The target is a helix-turn-helix transcriptional regulator from an unclassified Chamaesiphon, possibly a single domain of it.

Target sequence: MNELIRRRGFRLSAVASAIDVDRQTISRWTDNAPIGKLIKLSRFTGIPILEVISCFDTEDESASTTAEIQSRGNS

Starting nanobody, numbered sequentially along the chain: EVQLQASGGGLVQAGGSLRLSCAASGRFFVPLNSAWFRQAPGKEREFVTAIRWFDGSTSYTDSVKGRFTISRDNAKNTVYLEMNSLKPEDTAVYYCATRALTLNLSTGVLTKSNYWGQGTQVTVSS

Predicted complex (target, then binder):
């Protein structure tokens, strides 16, 4: 999420202020997030909502998830 | 809640081909990453292949590279595994798994969870 916001030319603090959350709250959106705040973020930045949602599937996160699924499947 | 249905297994001779399907059903979900695992009798479940839904990037375990192809159909929320040049060593129960975001309508919260399908048997005779 943070990388997408910065890559599109926004400051994280400005986005956090516009959607009424703490800057740290956006950084904690890894496993869950309120859809209403994601929609506000999409509207403020002009980033399509599906692209905002795609941030929950990062390449590093995907690699960790693949290893976690394999490990849990053996447990 | 997301449910995964794996299908397309069966008995095939060595050198043959099979196509497995993993159909995801449910409301208000977005698939993020899907994978196939397999478990042979008396062995641990092992990773076979995975695909990212956003960009379609794939990964494969070495023993299946060049023989197996994972793909997805965004419109059907379905993942496929095309298996070619099958070997007796490929005999296993094949499981699909998907990470998805699901929306809780009561709370308005999207939550990331892992889902597993029922296995489908693949048997490759020599």
């Amino acid at each position: 999420m943070n990388e997408l916001i910065r890559r599109r030319g926004f400051r994280l603090s400005a986005v956090a202020s516009a959607i009424d959350v703490d800057r740290q709250t956006i950084s904690r959106w890894t496993d869950n997030a309120p859809i209403g705040k994601l929609i506000k973020l999409s509207r403020f930045t002009g980033i399509p909502i599906l692209e905002v949602i795609s941030c929950f599937d990062t390449e590093d996160e995907s690699a960790s998830t693949t290893a976690e699924i394999q490990s849990r499947g053996n447990s | 809640e997301v449910q995964l249905q794996a299908s397309g297994g069966g008995l095939v001779q060595a050198g043959g081909s099979l196509r497995l399907s993993c159909a995801a059903s449910g409301r208000f979900f977005v698939p993020l990453n899907s994978a196939w695992f397999r478990q042979a009798p008396g062995k641990e479940r092992e990773f076979v292949t995975a695909i990212r839904w956003f960009d379609g990037s794939t990964s494969y375990t070495d023993s299946v590279k060049g023989r197996f192809t994972i793909s997805r159909d965004n419109a059907k929320n379905t993942v496929y595994l095309e298996m070619n040049s099958l070997k007796p060593e490929d005999t296993a129960v094949y499981y699909c798994a998907t990470r998805a975001l699901t929306l809780n309508l009561s709370t308005g919260v999207l939550t990331k969870s892992n889902y597993w399908g029922q296995g489908t048997q693949v048997t490759v005779s020599s």

All structures and outcomes here are computed predictions, and none has been confirmed by experiment.

## Trial 1: L32F, R99I, L101P

With L32F, R99I and L101P in the binder, the predicted verdict is much worse binding. Beforehand, the binder's Leu32 (CDR1) rests against target Phe56 and Asp57, while in CDR3 its Leu101 meets target Phe56 and its Arg99 meets target Ile69. The variant cannot be placed reliably. Disturbing both leucines around target Phe56 is a plausible cause, though no mutation is isolated.

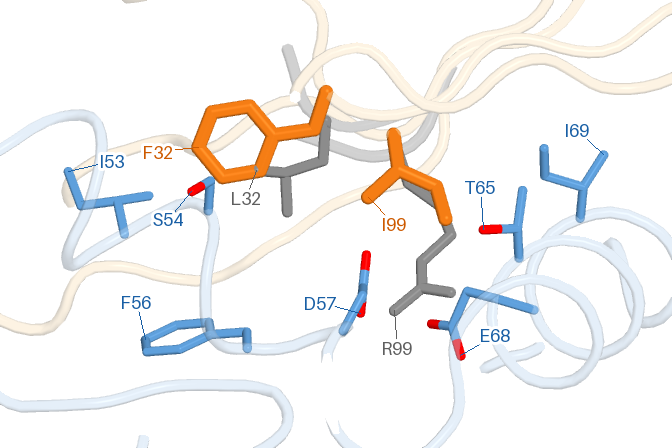
R99I and L32F near target Phe56, Asp57 and Ile69, with old side chains in gray, new ones in orange and target residues in blue. These views use one predicted model apiece and draw its polar contacts as dashes; the text follows the consensus of the predictions, so the two can differ.

## Trial 2: F54Q, L110T, K112H

As a result of F54Q, L110T and K112H, much of the predicted affinity is lost. Originally, binder Phe54 (CDR2) contacts target Ser54. In CDR3, Leu110 lies against target Ile35 and Ile53, and Lys112 forms a salt bridge with target Asp31 and hydrogen bonds to the backbone of target Thr30 and Phe56. No dependable pose emerges, perhaps because threonine offers less hydrophobic surface and histidine lacks lysine's reach and steady charge.

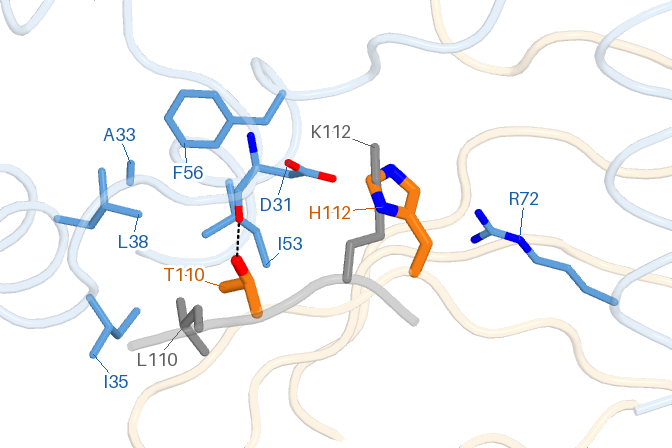
K112H and L110T near target Asp31, Ile35, Ile53 and Phe56.

## Trial 3: N33H, F54Y, V109I

With N33H, F54Y and V109I, the binder is predicted to grip the target better. The pose shifts, and binder His33 (CDR1) settles against target Asp57, which asparagine only grazed. Binder Tyr54 extends beyond target Ser54 to Leu50 and Glu51, hydrogen bonding to the latter. Binder Ile109 (CDR3) covers target Ala33 and Pro34 as well as Asn32. These gains seem to outweigh binder Arg52's lost contact with target Glu59, although the credit cannot be divided. All three mutations enter the working design.

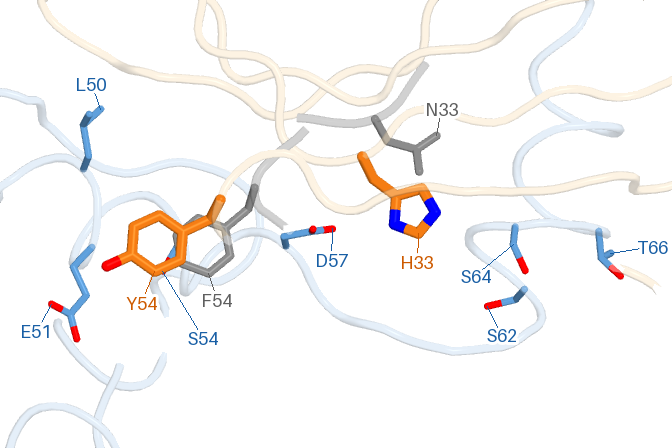
N33H and F54Y near target Leu50, Glu51, Ser54 and Asp57.

## Trial 4: L32N, A97N, L110N

Between the working design and the L32N, A97N, L110N variant, the better predicted binder is the working design, by far. Binder Ala97 (CDR3) has no lasting target contact, but Leu32 and Leu110 sit against target Phe56 and Ile35, respectively. The variant yields no trustworthy pose. Polar amides are probably poor substitutes for leucines facing such hydrophobic partners.

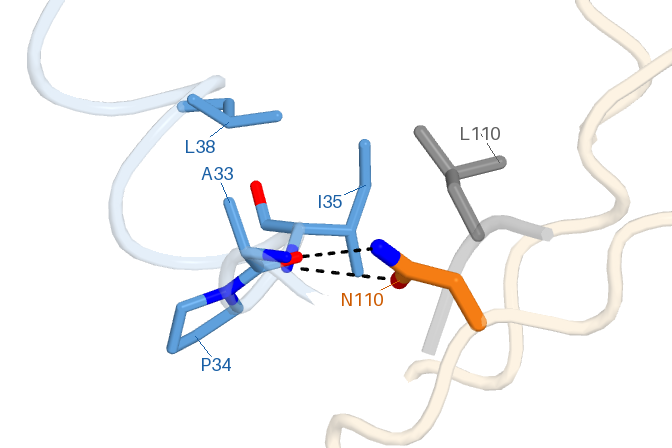
L110N near target Ala33, Pro34, Ile35 and Leu38.

## Trial 5: K112R

The K112R variant's predicted grip is about as tight as before. In a shifted pose, binder Arg112 keeps the hydrogen bonds to the backbone of target Thr30, Asp31 and Phe56. It trades a salt bridge with target Asp31 for one with Glu59 and no longer packs against Phe56. Either long, cationic side chain appears to suit this site, and the working design retains lysine.

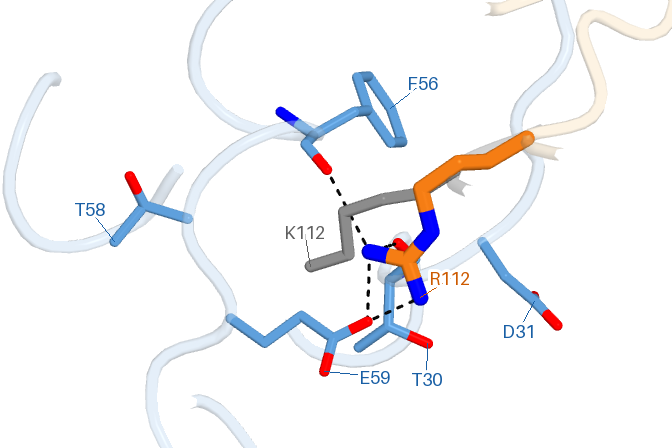
K112R near target Thr30, Asp31, Phe56 and Glu59.

## Trial 6: L101M

The L101M variant is predicted to be a better binder than the working design. Methionine touches the same target residues as leucine, Ile53 and Phe56. Elsewhere, binder Val30 gains contact with target Leu50, and binder Leu110 with target Ile53. The flexible, unbranched side chain may let neighboring residues settle more closely onto this hydrophobic patch. L101M is carried forward.

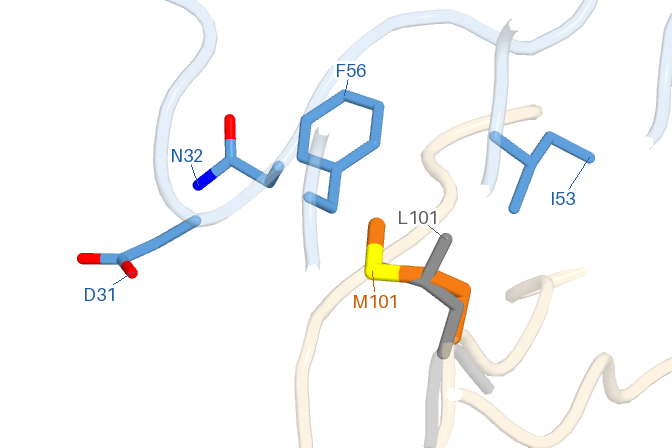
L101M near target Ile53 and Phe56.

## Trial 7: L32P, Y54I, R99L

For L32P, Y54I and R99L, the computed verdict is much weaker binding. In the working design, binder Leu32 contacts target Ile53, Phe56 and Asp57, Tyr54 hydrogen bonds to target Glu51, and Arg99 pairs with target Glu68. The variant's position on the target is uncertain. Isoleucine and leucine cannot make those polar interactions, and proline may distort CDR1, so several causes are possible.

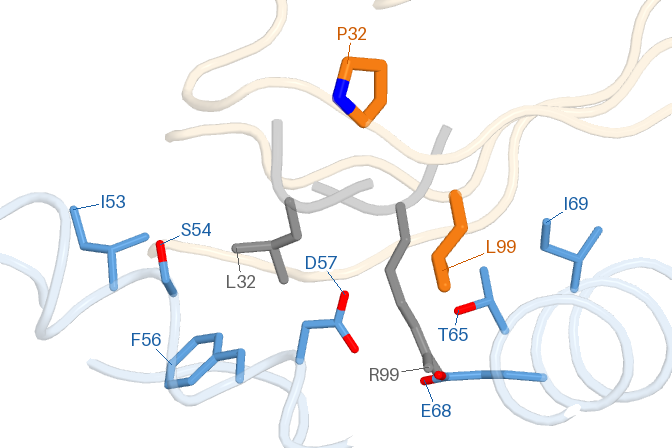
R99L and L32P near target Ile53, Phe56, Asp57 and Glu68.

## Trial 8: G108L

As a result of G108L, predicted affinity is essentially neither gained nor lost. This CDR3 position forms a main-chain hydrogen bond with target Ile35 both before and after, and the leucine side chain adds no contact. The interaction seems to depend on the backbone alone. The working design keeps glycine.

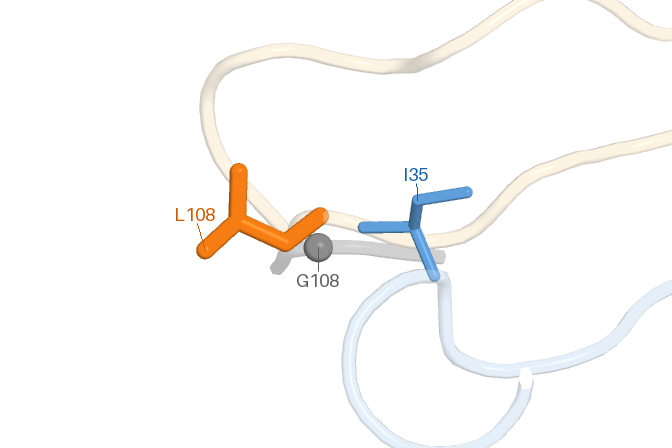
G108L beside target Ile35.

## Trial 9: I109N

With I109N, the binder is expected to grip the target less well. Binder Ile109 lies along the target strand formed by Asn32, Ala33 and Pro34, whereas asparagine merely brushes Ala33 and Pro34. As the only mutation, it suggests that nonpolar packing along this strand matters. Isoleucine stays.

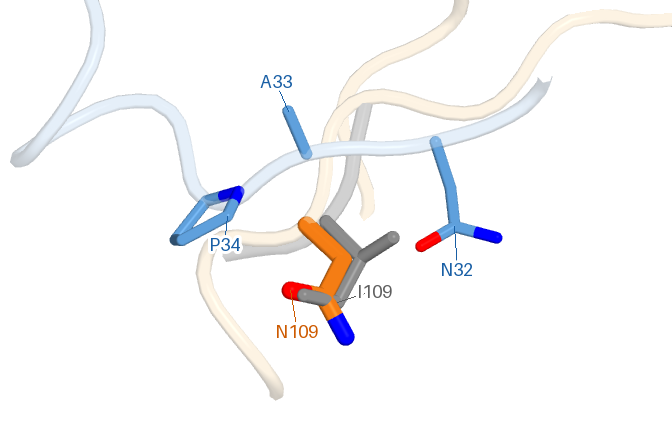
I109N near target Asn32, Ala33 and Pro34.

## Trial 10: G108I, I109L, L110V

Of the working design and the G108I, I109L, L110V variant, the prediction strongly favors the working design. Binder Ile108 adds packing against target Ile35, Leu109 keeps its predecessor's contacts, and the main-chain hydrogen bonds survive. The shorter Val110, however, touches target Leu38 in place of Ile53.

In CDR1, binder Leu32 loses target Ile53 and Phe56, and Val30 loses target Leu50. New contacts from binder Phe28 to target Ile53 and binder Arg52 to target Asp57 apparently do not compensate. The loss may reflect poorer coverage of the hydrophobic patch, and the variant is dropped.

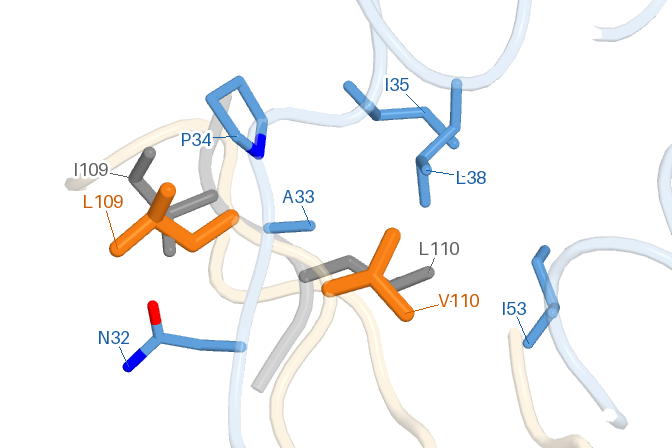
L110V and I109L near target Asn32, Pro34, Ile35, Leu38 and Ile53.

## Trial 11: H33D, R99M, M101L

The H33D, R99M, M101L variant's modelled grip is looser than before. Binder His33 hydrogen bonds to target Asp57, whereas Asp33 brings a like charge near it, while hydrogen bonding to target Thr65. Binder Met99 touches target Glu68 but cannot keep the salt bridge. M101L retains contact with target Ile53 and Phe56 but reverses the mutation favored in trial 6.

The pose shifts, and despite new contacts, including a salt bridge from binder Lys112 to target Glu68, packing on target Leu50 and Ile53 is partly lost. Any of the mutations could contribute, and none is kept.

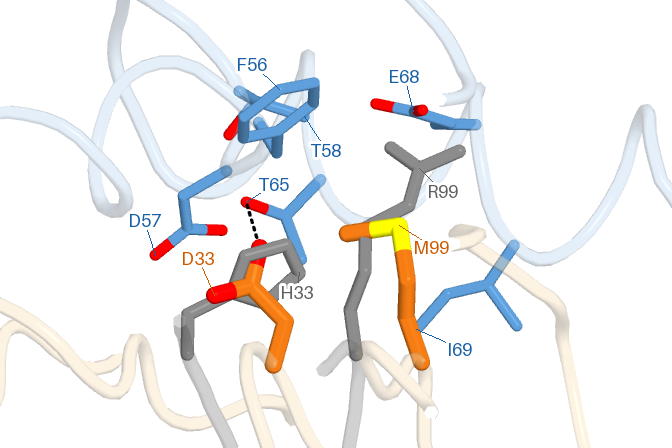
H33D and R99M near target Asp57, Thr65 and Glu68.

## Trial 12: R99K

The R99K variant is predicted to bind about as well as the working design. Binder Arg99 forms a salt bridge with target Glu68, and lysine forms one with target Glu61 instead. This acidic target loop seems to offer alternative partners for a positive charge. Arginine remains in the working design.

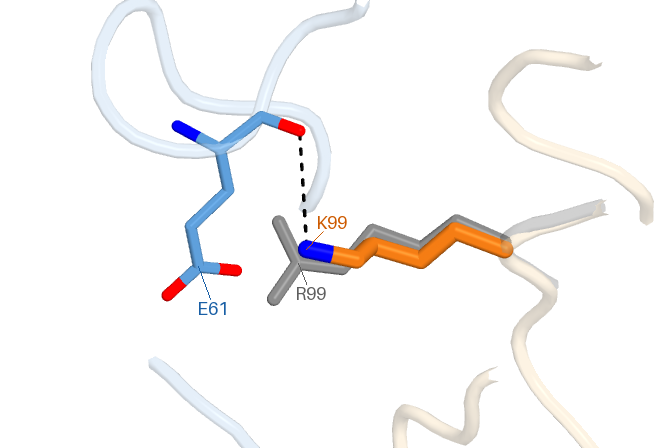
R99K near target Glu61, with the old binder laid onto the new pose.

## Trial 13: R52P, I109F, T111P

With R52P, I109F and T111P, the predicted verdict is far poorer binding. Local contacts explain little of this. Binder position 52 (CDR2) only skims the target before and after, Phe109 keeps target Asn32, Ala33 and Pro34, and Pro111 (CDR3) keeps target Asn32, to which binder Leu110 gains a hydrogen bond. Farther away, binder Leu32 loses target Ile53 and Tyr54 loses target Leu50. The prolines may strain the binder's loops, and the variant is set aside.

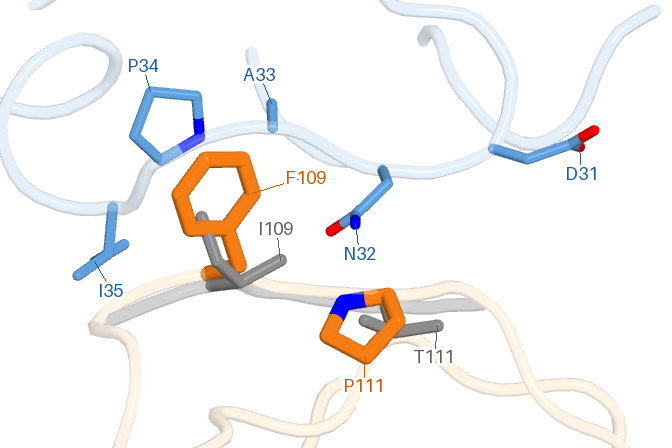
I109F and T111P near target Asn32, Ala33 and Pro34.

## Trial 14: R52G, L103D, N114Y

As a result of R52G, L103D and N114Y, predicted affinity falls sharply. Binder Gly52 gives up arginine's faint contacts. In CDR3, Asp103 loses leucine's packing against target Ile35, a poor partner for a charged group, while Tyr114 firms up a marginal contact with target Ile69. The pose shifts, separating binder Val30, His33 and Phe37 from target Leu50, Asp57 and Ile69, respectively. The losses seem to dominate, and the working design is unchanged.

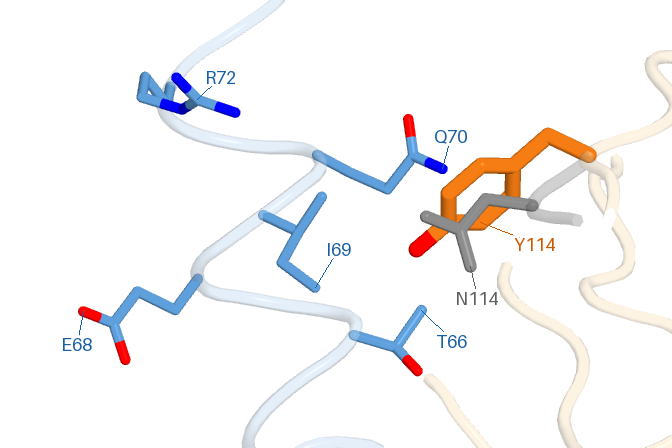
N114Y near target Glu68, Ile69 and Gln70.

## Trial 15: Y54W, A97S, G108P

With Y54W, A97S and G108P, the binder is predicted to grip the target about the same. Binder Trp54 covers target Leu50, Glu51 and Ser54 as tyrosine does, but without the hydrogen bond. Binder position 97 stays marginal, and Pro108 keeps the main-chain bond to target Ile35 while adding packing there. Binder Trp116 gains target Gln70 as Phe37 loses target Ile69. An aromatic ring at position 54 may be sufficient, though gains and losses could be cancelling. None of the mutations is adopted.

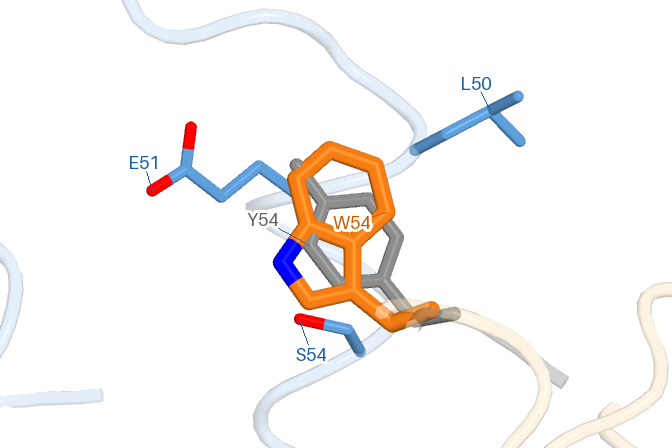
Y54W near target Leu50, Glu51 and Ser54.

## Trial 16: R99K, G108L, K112R

Of the working design and the R99K, G108L, K112R variant, the better predicted binder is the variant. Binder Lys99 exchanges target Glu68 for a salt bridge with Glu61 and a hydrogen bond to Thr58. Binder Arg112 keeps its hydrogen bonds to the target backbone and packs against target Thr58 in place of Phe56, but loses the salt bridge to Asp31. Binder Leu108 retains its main-chain bond.

Elsewhere, binder Ile109 loses target Ala33 and Pro34, and Phe37 loses target Thr66. Each mutation made little difference alone (K112R on an earlier design), so the gain may be cooperative, perhaps through the shared contact with target Thr58. All three are kept.

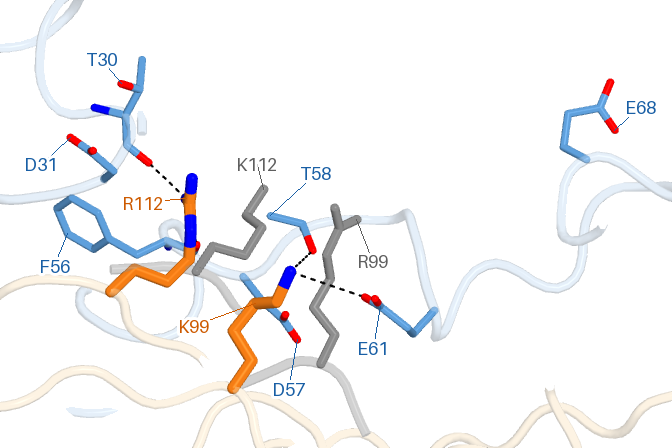
K112R and R99K near target Asp31, Thr58, Glu61 and Glu68.

## What the predictions favor

The best design overall comes from trial 16 and carries N33H, F54Y, R99K, L101M, G108L, V109I and K112R. It is predicted to bind far better than the starting nanobody, with a confidently modelled interface.

Final sequence: EVQLQASGGGLVQAGGSLRLSCAASGRFFVPLHSAWFRQAPGKEREFVTAIRWYDGSTSYTDSVKGRFTISRDNAKNTVYLEMNSLKPEDTAVYYCATKAMTLNLSTLILTRSNYWGQGTQVTVSS

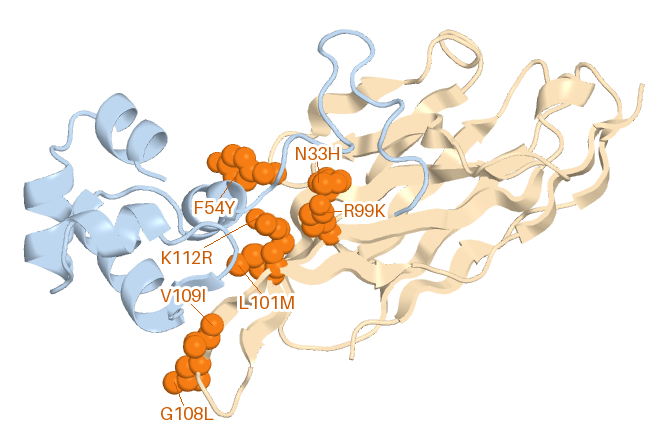
The whole final complex, with the target in pale blue, the binder in pale orange and side chains that differ from the start as orange spheres.

The predictions favor nonpolar coverage of target Ile35, Leu50, Ile53 and Phe56, supplied by binder Val30, Leu32, Met101, Leu103 and Leu110, with methionine preferred over leucine at 101. An aromatic residue at binder position 54 suits target Leu50, Glu51 and Ser54. CDR3 also makes main-chain hydrogen bonds to target Asp31, Ala33 and Ile35. Along this stretch, binder position 108 tolerates varied side chains, while 109 does better with isoleucine than asparagine.

The acidic target loop from Asp57 to Glu61 favors hydrogen-bond donors and positive charge, provided by binder His33, Arg52 and Lys99. A long basic residue at binder position 112 reaches the backbone of target Thr30 and Phe56.

The predictions argue against polar or shorter replacements for the binder's interface leucines, an acid near target Asp57, loss of charge at binder positions 99 or 112, and proline at 32, 52, 101 or 111. These warnings come from combined mutations, so each is tentative.